Biochemist: The target is ferrous iron transport protein A from Peptococcus, with this sequence: MSFLQGTAEDAIDATSTVNQVGMRVPLMQVQRGETVRVVKIGGRDATRRHLTELGFVPDAAVTVVTESNGNLICEVKGVRIGLDTELAKRITVIV

The starting minibinder is: STLHIDARIPEELRSGGNIYRLTLRDEDGKTRDFLFPFSSPSAATIDIDLPAEELPGPGGDYTVEVEVEN

Computed backbone of the complex, before any changes:
């Protein structure tokens, strides 16, 4: 299930000039094999900093490689990153 | 068609803010690396299933090595 479109207000709030069309979802909802773009990273602790250092920054391309038991393996900048459920929940992407 | 990995981080290596590098090695010495950031010291197990496409090569036996990346 995807919300391909909320209200027009959601699309306008993005203020993007590149005609971004999509829905903002947690990374955990992305299907295996898909590549998406990071919108934001939640939290205010060292963990957010680690995710940023690993390449999870706005507009970064992330590919979901596999999912098992709520854990993800994804690829960012050519590196495979394993994320547990708590970390994956912090990453909002646009699909 | 998956390889299950259940690697426990030794307690002396558990620290908030660590990133762990898991190296998966096949019988021919080919490797595939994965980085695991942890949100909490208490999250001390790498427990994941890898599909065949993510394995370093064909084979039946693999070794797993975990070390602190930073």
């Amino acid at each position: 299930m995807s919300f391909l479109q909320g209200t027009a207000e959601d699309a306008i709030d993005a203020t993007s000039t590149v005609n971004q069309v999509g829905m903002r979802v947690p990374l955990m909802q992305v299907q295996r094999g898909e590549t998406v773009r990071v919108v934001k990273i939640g939290g205010r602790d060292a963990t957010r900093r680690h995710l940023t250092e690993l390449g999870f920054v706005p507009d970064a391309a992330v590919t979901v490689v596999t999912e098992s038991n709520g854990n993800l393996i994804c690829e960012v900048k050519g590196v495979r990153i394993g994320l547990d459920t708590e970390l994956a929940k912090r990453i909002t992407v646009i699909v | 068609s998956t390889l299950h990995i259940d690697a426990r981080i030794p307690e002396e290596l558990r620290s908030g803010g660590n990133i762990y590098r898991l190296t998966l090695r096949d019988e021919d010495g080919k490797t595939r690396d994965f980085l695991f950031p942890f949100s909490s010291p208490s999250a001390a197990t790498i427990d994941i299933d890898l599909p065949a496409e993510e394995l370093p090569g064909p084979g039946g036996d693999y070794t797993v090595e975990v070390e602190v990346e930073n």

Structural biologist: All the structures and outcomes here are computed predictions, not measurements, and real binding may differ.

Biochemist: What does F34L+S39K do to the binder in the first round?

Structural biologist: Predicted binding is reduced. On strand 3, L34 still meets the target's I73 and R80, though with a smaller side chain. Loop residue 39 leaves the target's L87 for E86 and a salt bridge with D84. Either change could be responsible, and the starting design remains the incumbent.

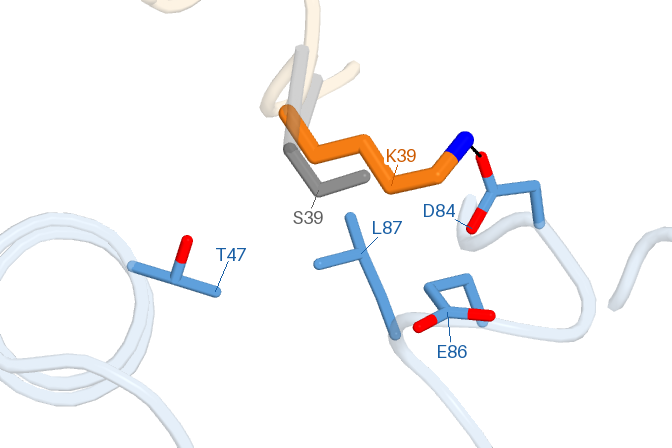
S39K beside target T47, D84, E86 and L87, with the old side chain gray, the new one orange and target residues blue. These views use one predicted model apiece and draw its polar contacts as dashes; only those that persist from model to model count as bonds in the text.

Biochemist: How about N18I+F36Y?

Structural biologist: That pair reduces predicted binding. In its loop, I18 only grazes the target's H50. On strand 3, F36 lies against the target's I73 and G82, whereas tyrosine keeps only G82. Its hydroxyl may be awkward on this nonpolar surface.

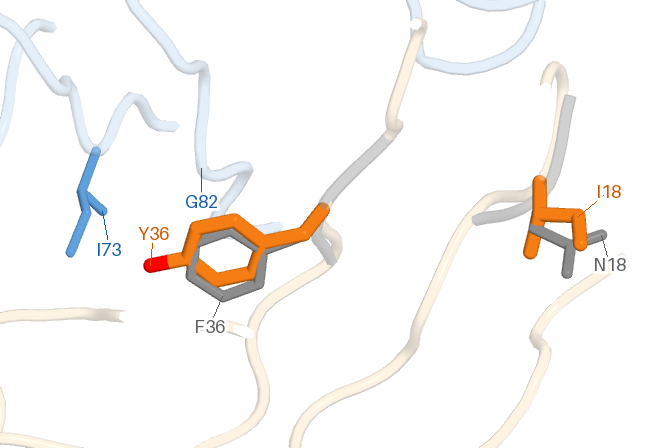
N18I+F36Y, with target I73 and G82.

Biochemist: And F36M+L50I?

Structural biologist: Predicted binding is greatly reduced. Position 50, on strand 4, just brushes the target's I73 either way. Methionine at 36 loses I73, as does the binder's I48, and the binder's D47 loses its backbone hydrogen bond to target N71. The ring at 36 may help seat both strands.

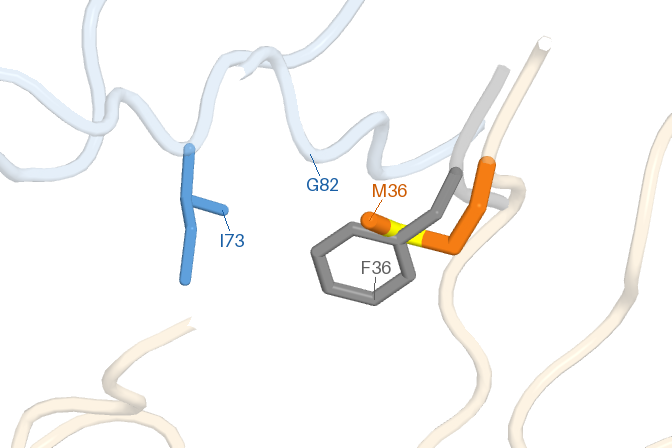
F36M near target I73 and G82.

Biochemist: What comes of N18Q+D47N?

Structural biologist: Predicted binding is essentially unchanged, so the incumbent stays. Position 18, previously without a steady partner, hydrogen bonds to the target's H50, while position 47 on strand 4 gives up its backbone bond to target N71. The gain and loss may cancel.

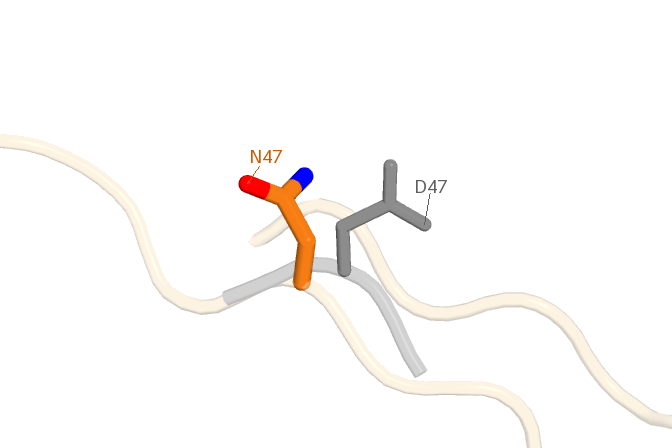
D47N, with no target residue near enough to draw.

Biochemist: What happens with L35I+P37L?

Structural biologist: Predicted binding is improved, and this becomes the incumbent. Both changes are on strand 3. P37 touches the target's L54, I81, L83 and L87; leucine nestles among its helical residues T47, H50, L51, L54 and L87. It also forms a backbone hydrogen bond with target G82, plausibly because it has the amide hydrogen that proline lacks. Position 35 trades target V79 for L54 and keeps its backbone pairing with R80 and G82. The contacts point toward P37L, but this round doesn't separate the changes.

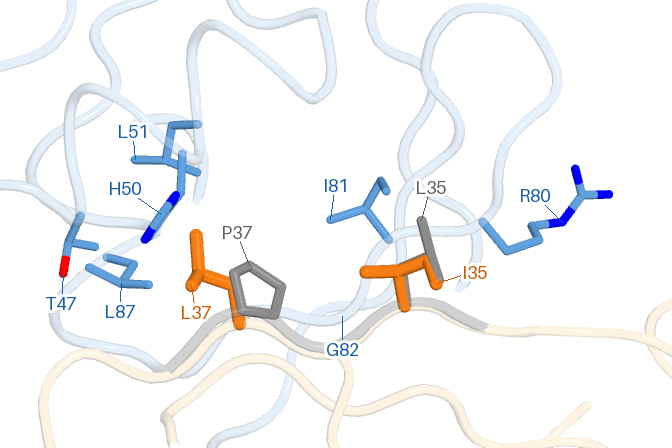
L35I+P37L among target T47, H50, L51, R80, I81, G82 and L87.

Biochemist: On that background, what does P51V+E54K do?

Structural biologist: It sharply reduces predicted binding. P51, on strand 4, rests on the target's T66, and loop residue E54 meets target V65 and forms a salt bridge with R80. Neither replacement holds a steady contact. Lysine is probably repelled by R80, and a new salt bridge from binder D49 to target R32 doesn't make up for the losses.

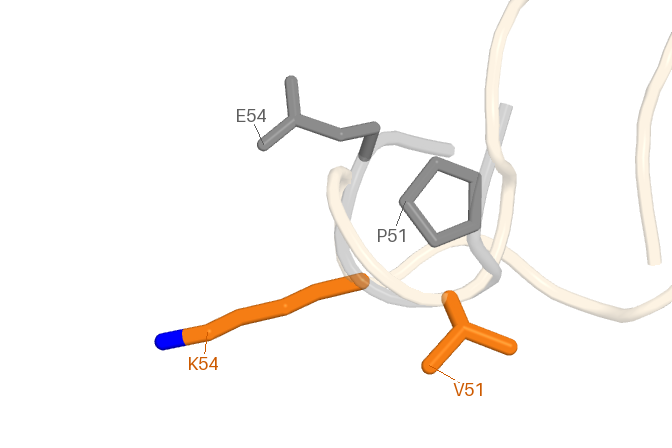
P51V+E54K, with the old binder laid onto the new pose and no target residue close enough to show.

Biochemist: How does F34M+L50Q fare?

Structural biologist: Predicted binding is much reduced. Q50 gains a hydrogen bond to the target's R80, where leucine only skimmed T66. But M34, while keeping target R80, loses I73. A flexible chain may cover that patch less well than a ring, and removing L50 could also loosen the binder's own packing.

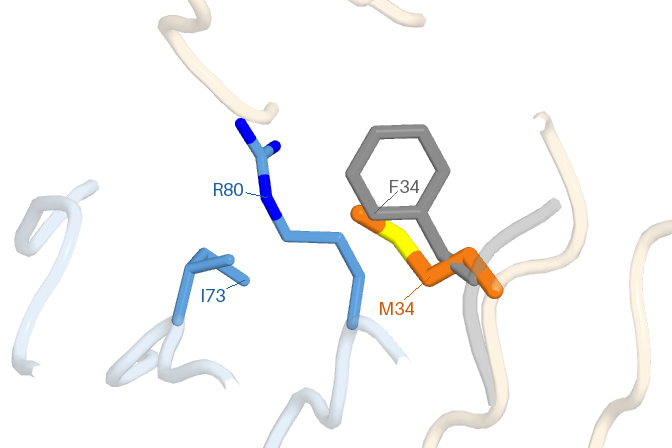
F34M beside target I73 and R80.

Biochemist: What about D47L+E54W?

Structural biologist: There is a large reduction in predicted binding. L47 keeps the backbone bond to target N71 but loses aspartate's hydrogen bond to N69. W54 still lies against the target's V65 and R80, without the salt bridge. Nonpolar bulk seems a poor substitute for these polar interactions.

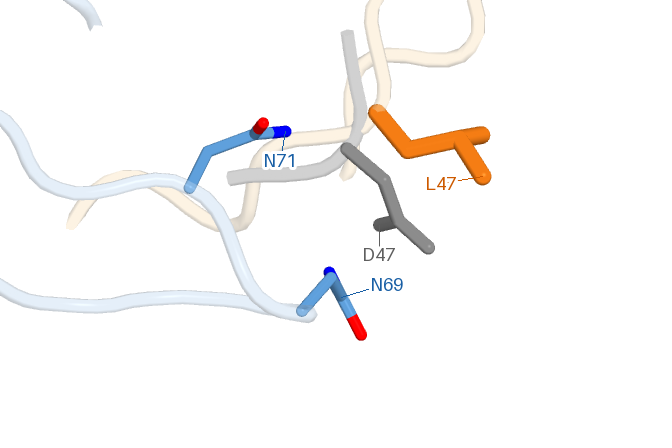
D47L with target N69 and N71.

Biochemist: And F36L+I48E?

Structural biologist: Predicted binding is reduced. L36 loses the target's I73 and hardly reaches G82. On strand 4, I48 sits against target N71 and I73, but glutamate makes only glancing contact. Both changes take hydrophobic cover away from I73, which is the likely cost.

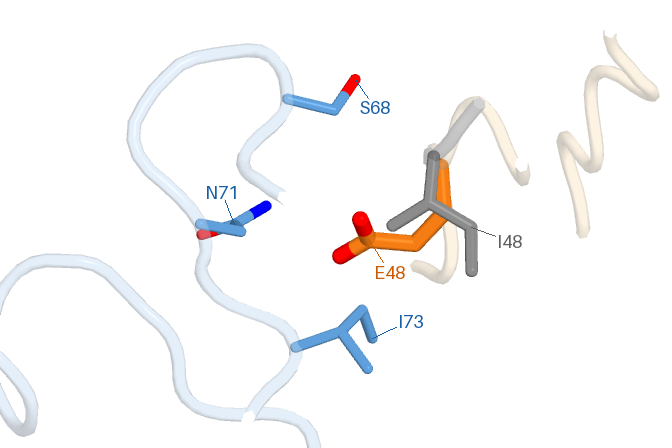
I48E near target S68, N71 and I73.

Biochemist: What does F34L+A43G give?

Structural biologist: Reduced predicted binding. L34 retains the target's I73 and R80, and loop residue 43 loses just a faint touch on target D84, so the contacts explain little. F34L has now appeared in two losing pairs, which suggests the ring matters without proving it.

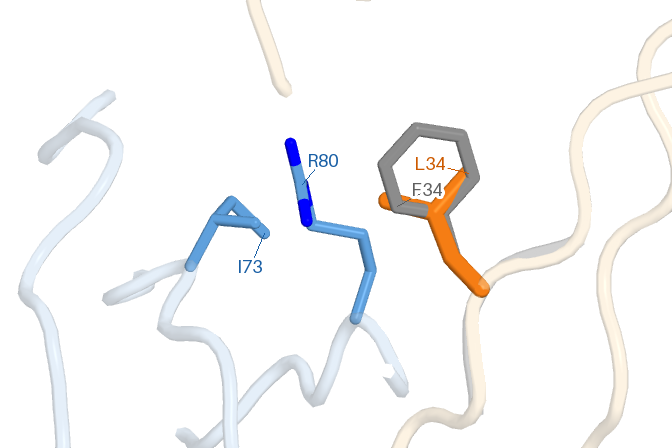
F34L alongside target I73 and R80.

Biochemist: How does I35F+I46Y turn out?

Structural biologist: Here predicted binding is reduced. Loop residue 46 goes from grazing the target's N71 to lying across N71, I73, G82 and L83, with a hydrogen bond to the backbone of L72. Meanwhile F35 keeps its backbone pairing but exchanges target L54 and I81 for V79, and binder F36 loses target I73. The new rings may displace packing worth more than they add.

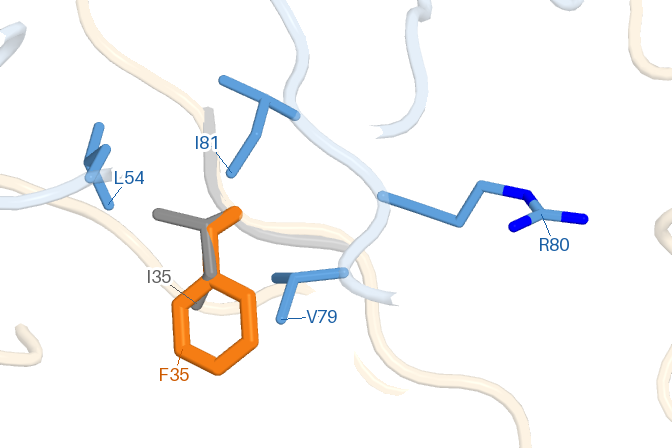
I35F among target L54, V79, R80 and I81.

Biochemist: What is the effect of F36Y+I46S?

Structural biologist: Predicted binding is strongly reduced. Tyrosine at 36 again loses the target's I73, and S46 lacks even isoleucine's light touch on N71. The binder's D47 also loses its backbone bond to target N71. The repeated loss of I73 suggests that this site has little tolerance for the added hydroxyl.

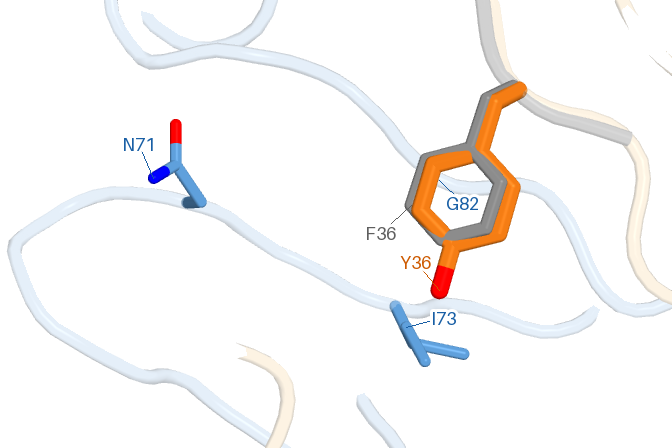
F36Y with target N71, I73 and G82.

Biochemist: And L37R+F38L?

Structural biologist: Together they greatly reduce predicted binding. R37 keeps the backbone bond with target G82 and hydrogen bonds to H50, but abandons T47, L51 and L54. A charged group probably suits that leucine-rich surface poorly. In the adjoining loop, L38 only skims target D84, which phenylalanine leans against.

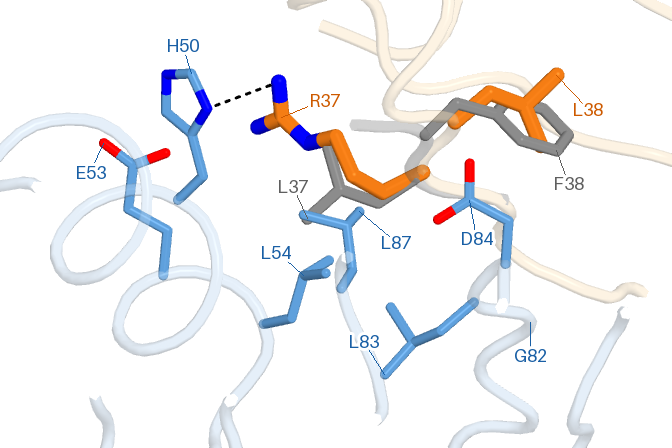
L37R+F38L amid target H50, L54, G82, D84 and L87.

Biochemist: What follows from I19L+F36N?

Structural biologist: Predicted binding is severely reduced. In the incumbent, loop residue I19 touches the target's H50, and F36 covers I73 and G82. The variant can't be placed reliably on the target, so its contacts are unknown. A small polar residue at 36 is the likelier culprit, given the earlier rounds there.

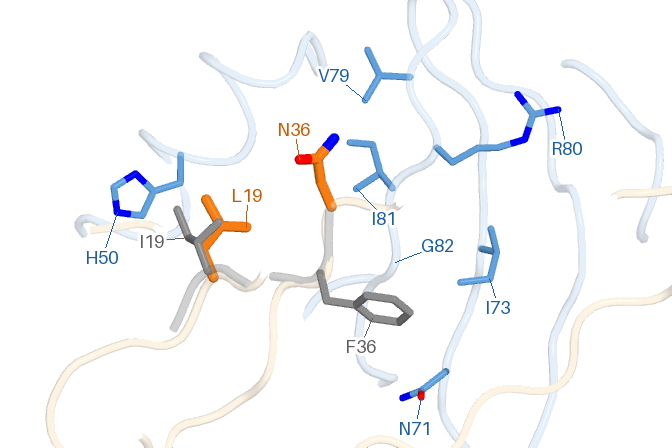
I19L+F36N laid onto the earlier design's pose, near target H50, N71, I73 and V79 through G82.

Biochemist: How about F34D+N70L?

Structural biologist: Predicted binding is reduced by a wide margin, and the binder shifts. D34 loses the target's I73 and scarcely meets R80, while the binder's terminal residue 70 loses a slight contact with target H50. Binder D33 gains a salt bridge to target R80, but binder I35 loses its backbone bond to that residue. Position 34 appears to need a broad nonpolar face more than a complementary charge.

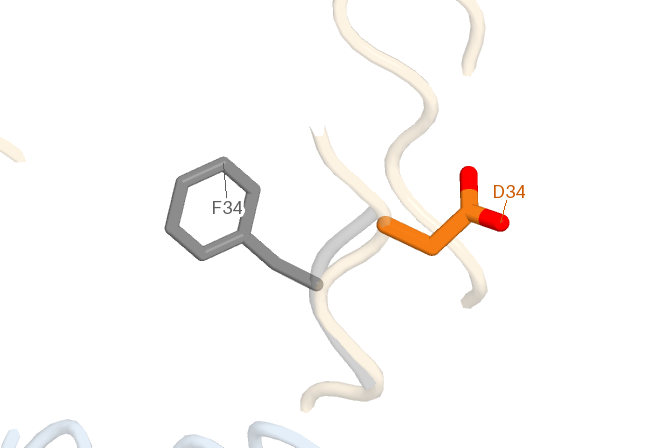
F34D, with the old binder laid onto the new pose and no target residue within drawing range.

Biochemist: What does I35L+I48F do?

Structural biologist: It improves predicted binding, and both changes pass into the incumbent. Position 35 returns to leucine, touching the target's V79 and I81 instead of L54 and I81. F48 rests on target I73, where isoleucine met both N71 and I73, and binder D49 gains contact with target S68. A ring may cover I73 more fully, although the restored leucine could also contribute.

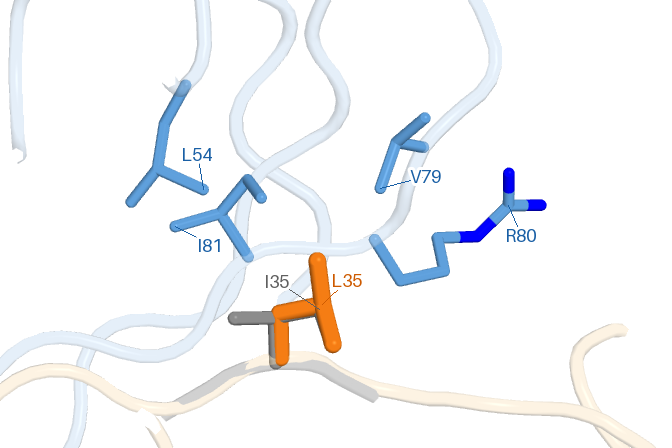
I35L beside target L54, V79, R80 and I81.

Biochemist: From there, what about F48S+N70M?

Structural biologist: Predicted binding is reduced. S48 hydrogen bonds to the target's N71 but gives up I73, and binder residue 70 gains only a slight touch on target H50. That fits a preference for hydrophobic bulk at 48.

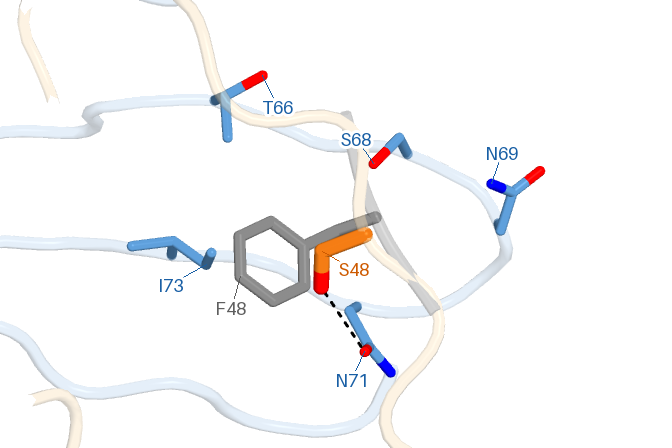
F48S near target T66, S68, N69, N71 and I73.

Biochemist: And G16E+D61R?

Structural biologist: That leaves predicted binding about the same, and the incumbent stands. Both are loop positions: G16 merely brushes the target's T47, and E16, D61 and R61 on the binder have no steady target partner. The new charges probably lie too far out to matter.

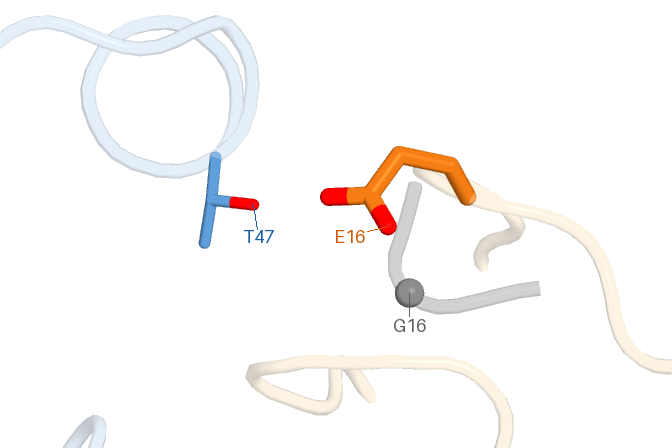
G16E with target T47.

Biochemist: Which design comes out best overall?

Structural biologist: The one from the I35L+I48F round. With position 35 back to leucine, it differs from the start only by P37L+I48F. Its predicted binding is greatly improved over the start, and its interface is modelled with confidence. Its sequence is: STLHIDARIPEELRSGGNIYRLTLRDEDGKTRDFLFLFSSPSAATIDFDLPAEELPGPGGDYTVEVEVEN

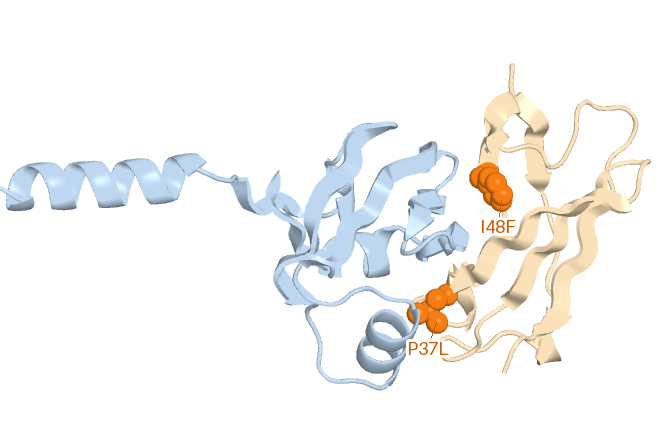
The whole final complex, with the target pale blue, the binder pale orange and side chains that differ from the start as orange spheres.

Biochemist: So what does this target want from a binder?

Structural biologist: The predictions favor a strand that pairs with the target's backbone at R80 and G82, through binder positions 35 and 37, with hydrophobic side chains on both faces. On one face, they favor leucine at 35 against the target's V79 and I81, and leucine at 37 against its helices. On the other, they favor phenylalanines at 34 and 36, joined by another at 48 on the next strand, all around target I73.

Around that core, they favor keeping binder E54 for its salt bridge to target R80, binder D47 for hydrogen bonds to target N69 and N71, and binder P51 against target T66. Binder loop positions 16 and 61 appear tolerant.

Because the changes come in pairs, these preferences are inferences. The predictions argue against smaller or more polar residues around target I73, even tyrosine at binder position 36. They also disfavor a ring at 35, proline or arginine at 37, and removing the negative charge at 54. Where a new hydrogen bond or salt bridge comes at the expense of the hydrophobic core, predicted binding is reduced.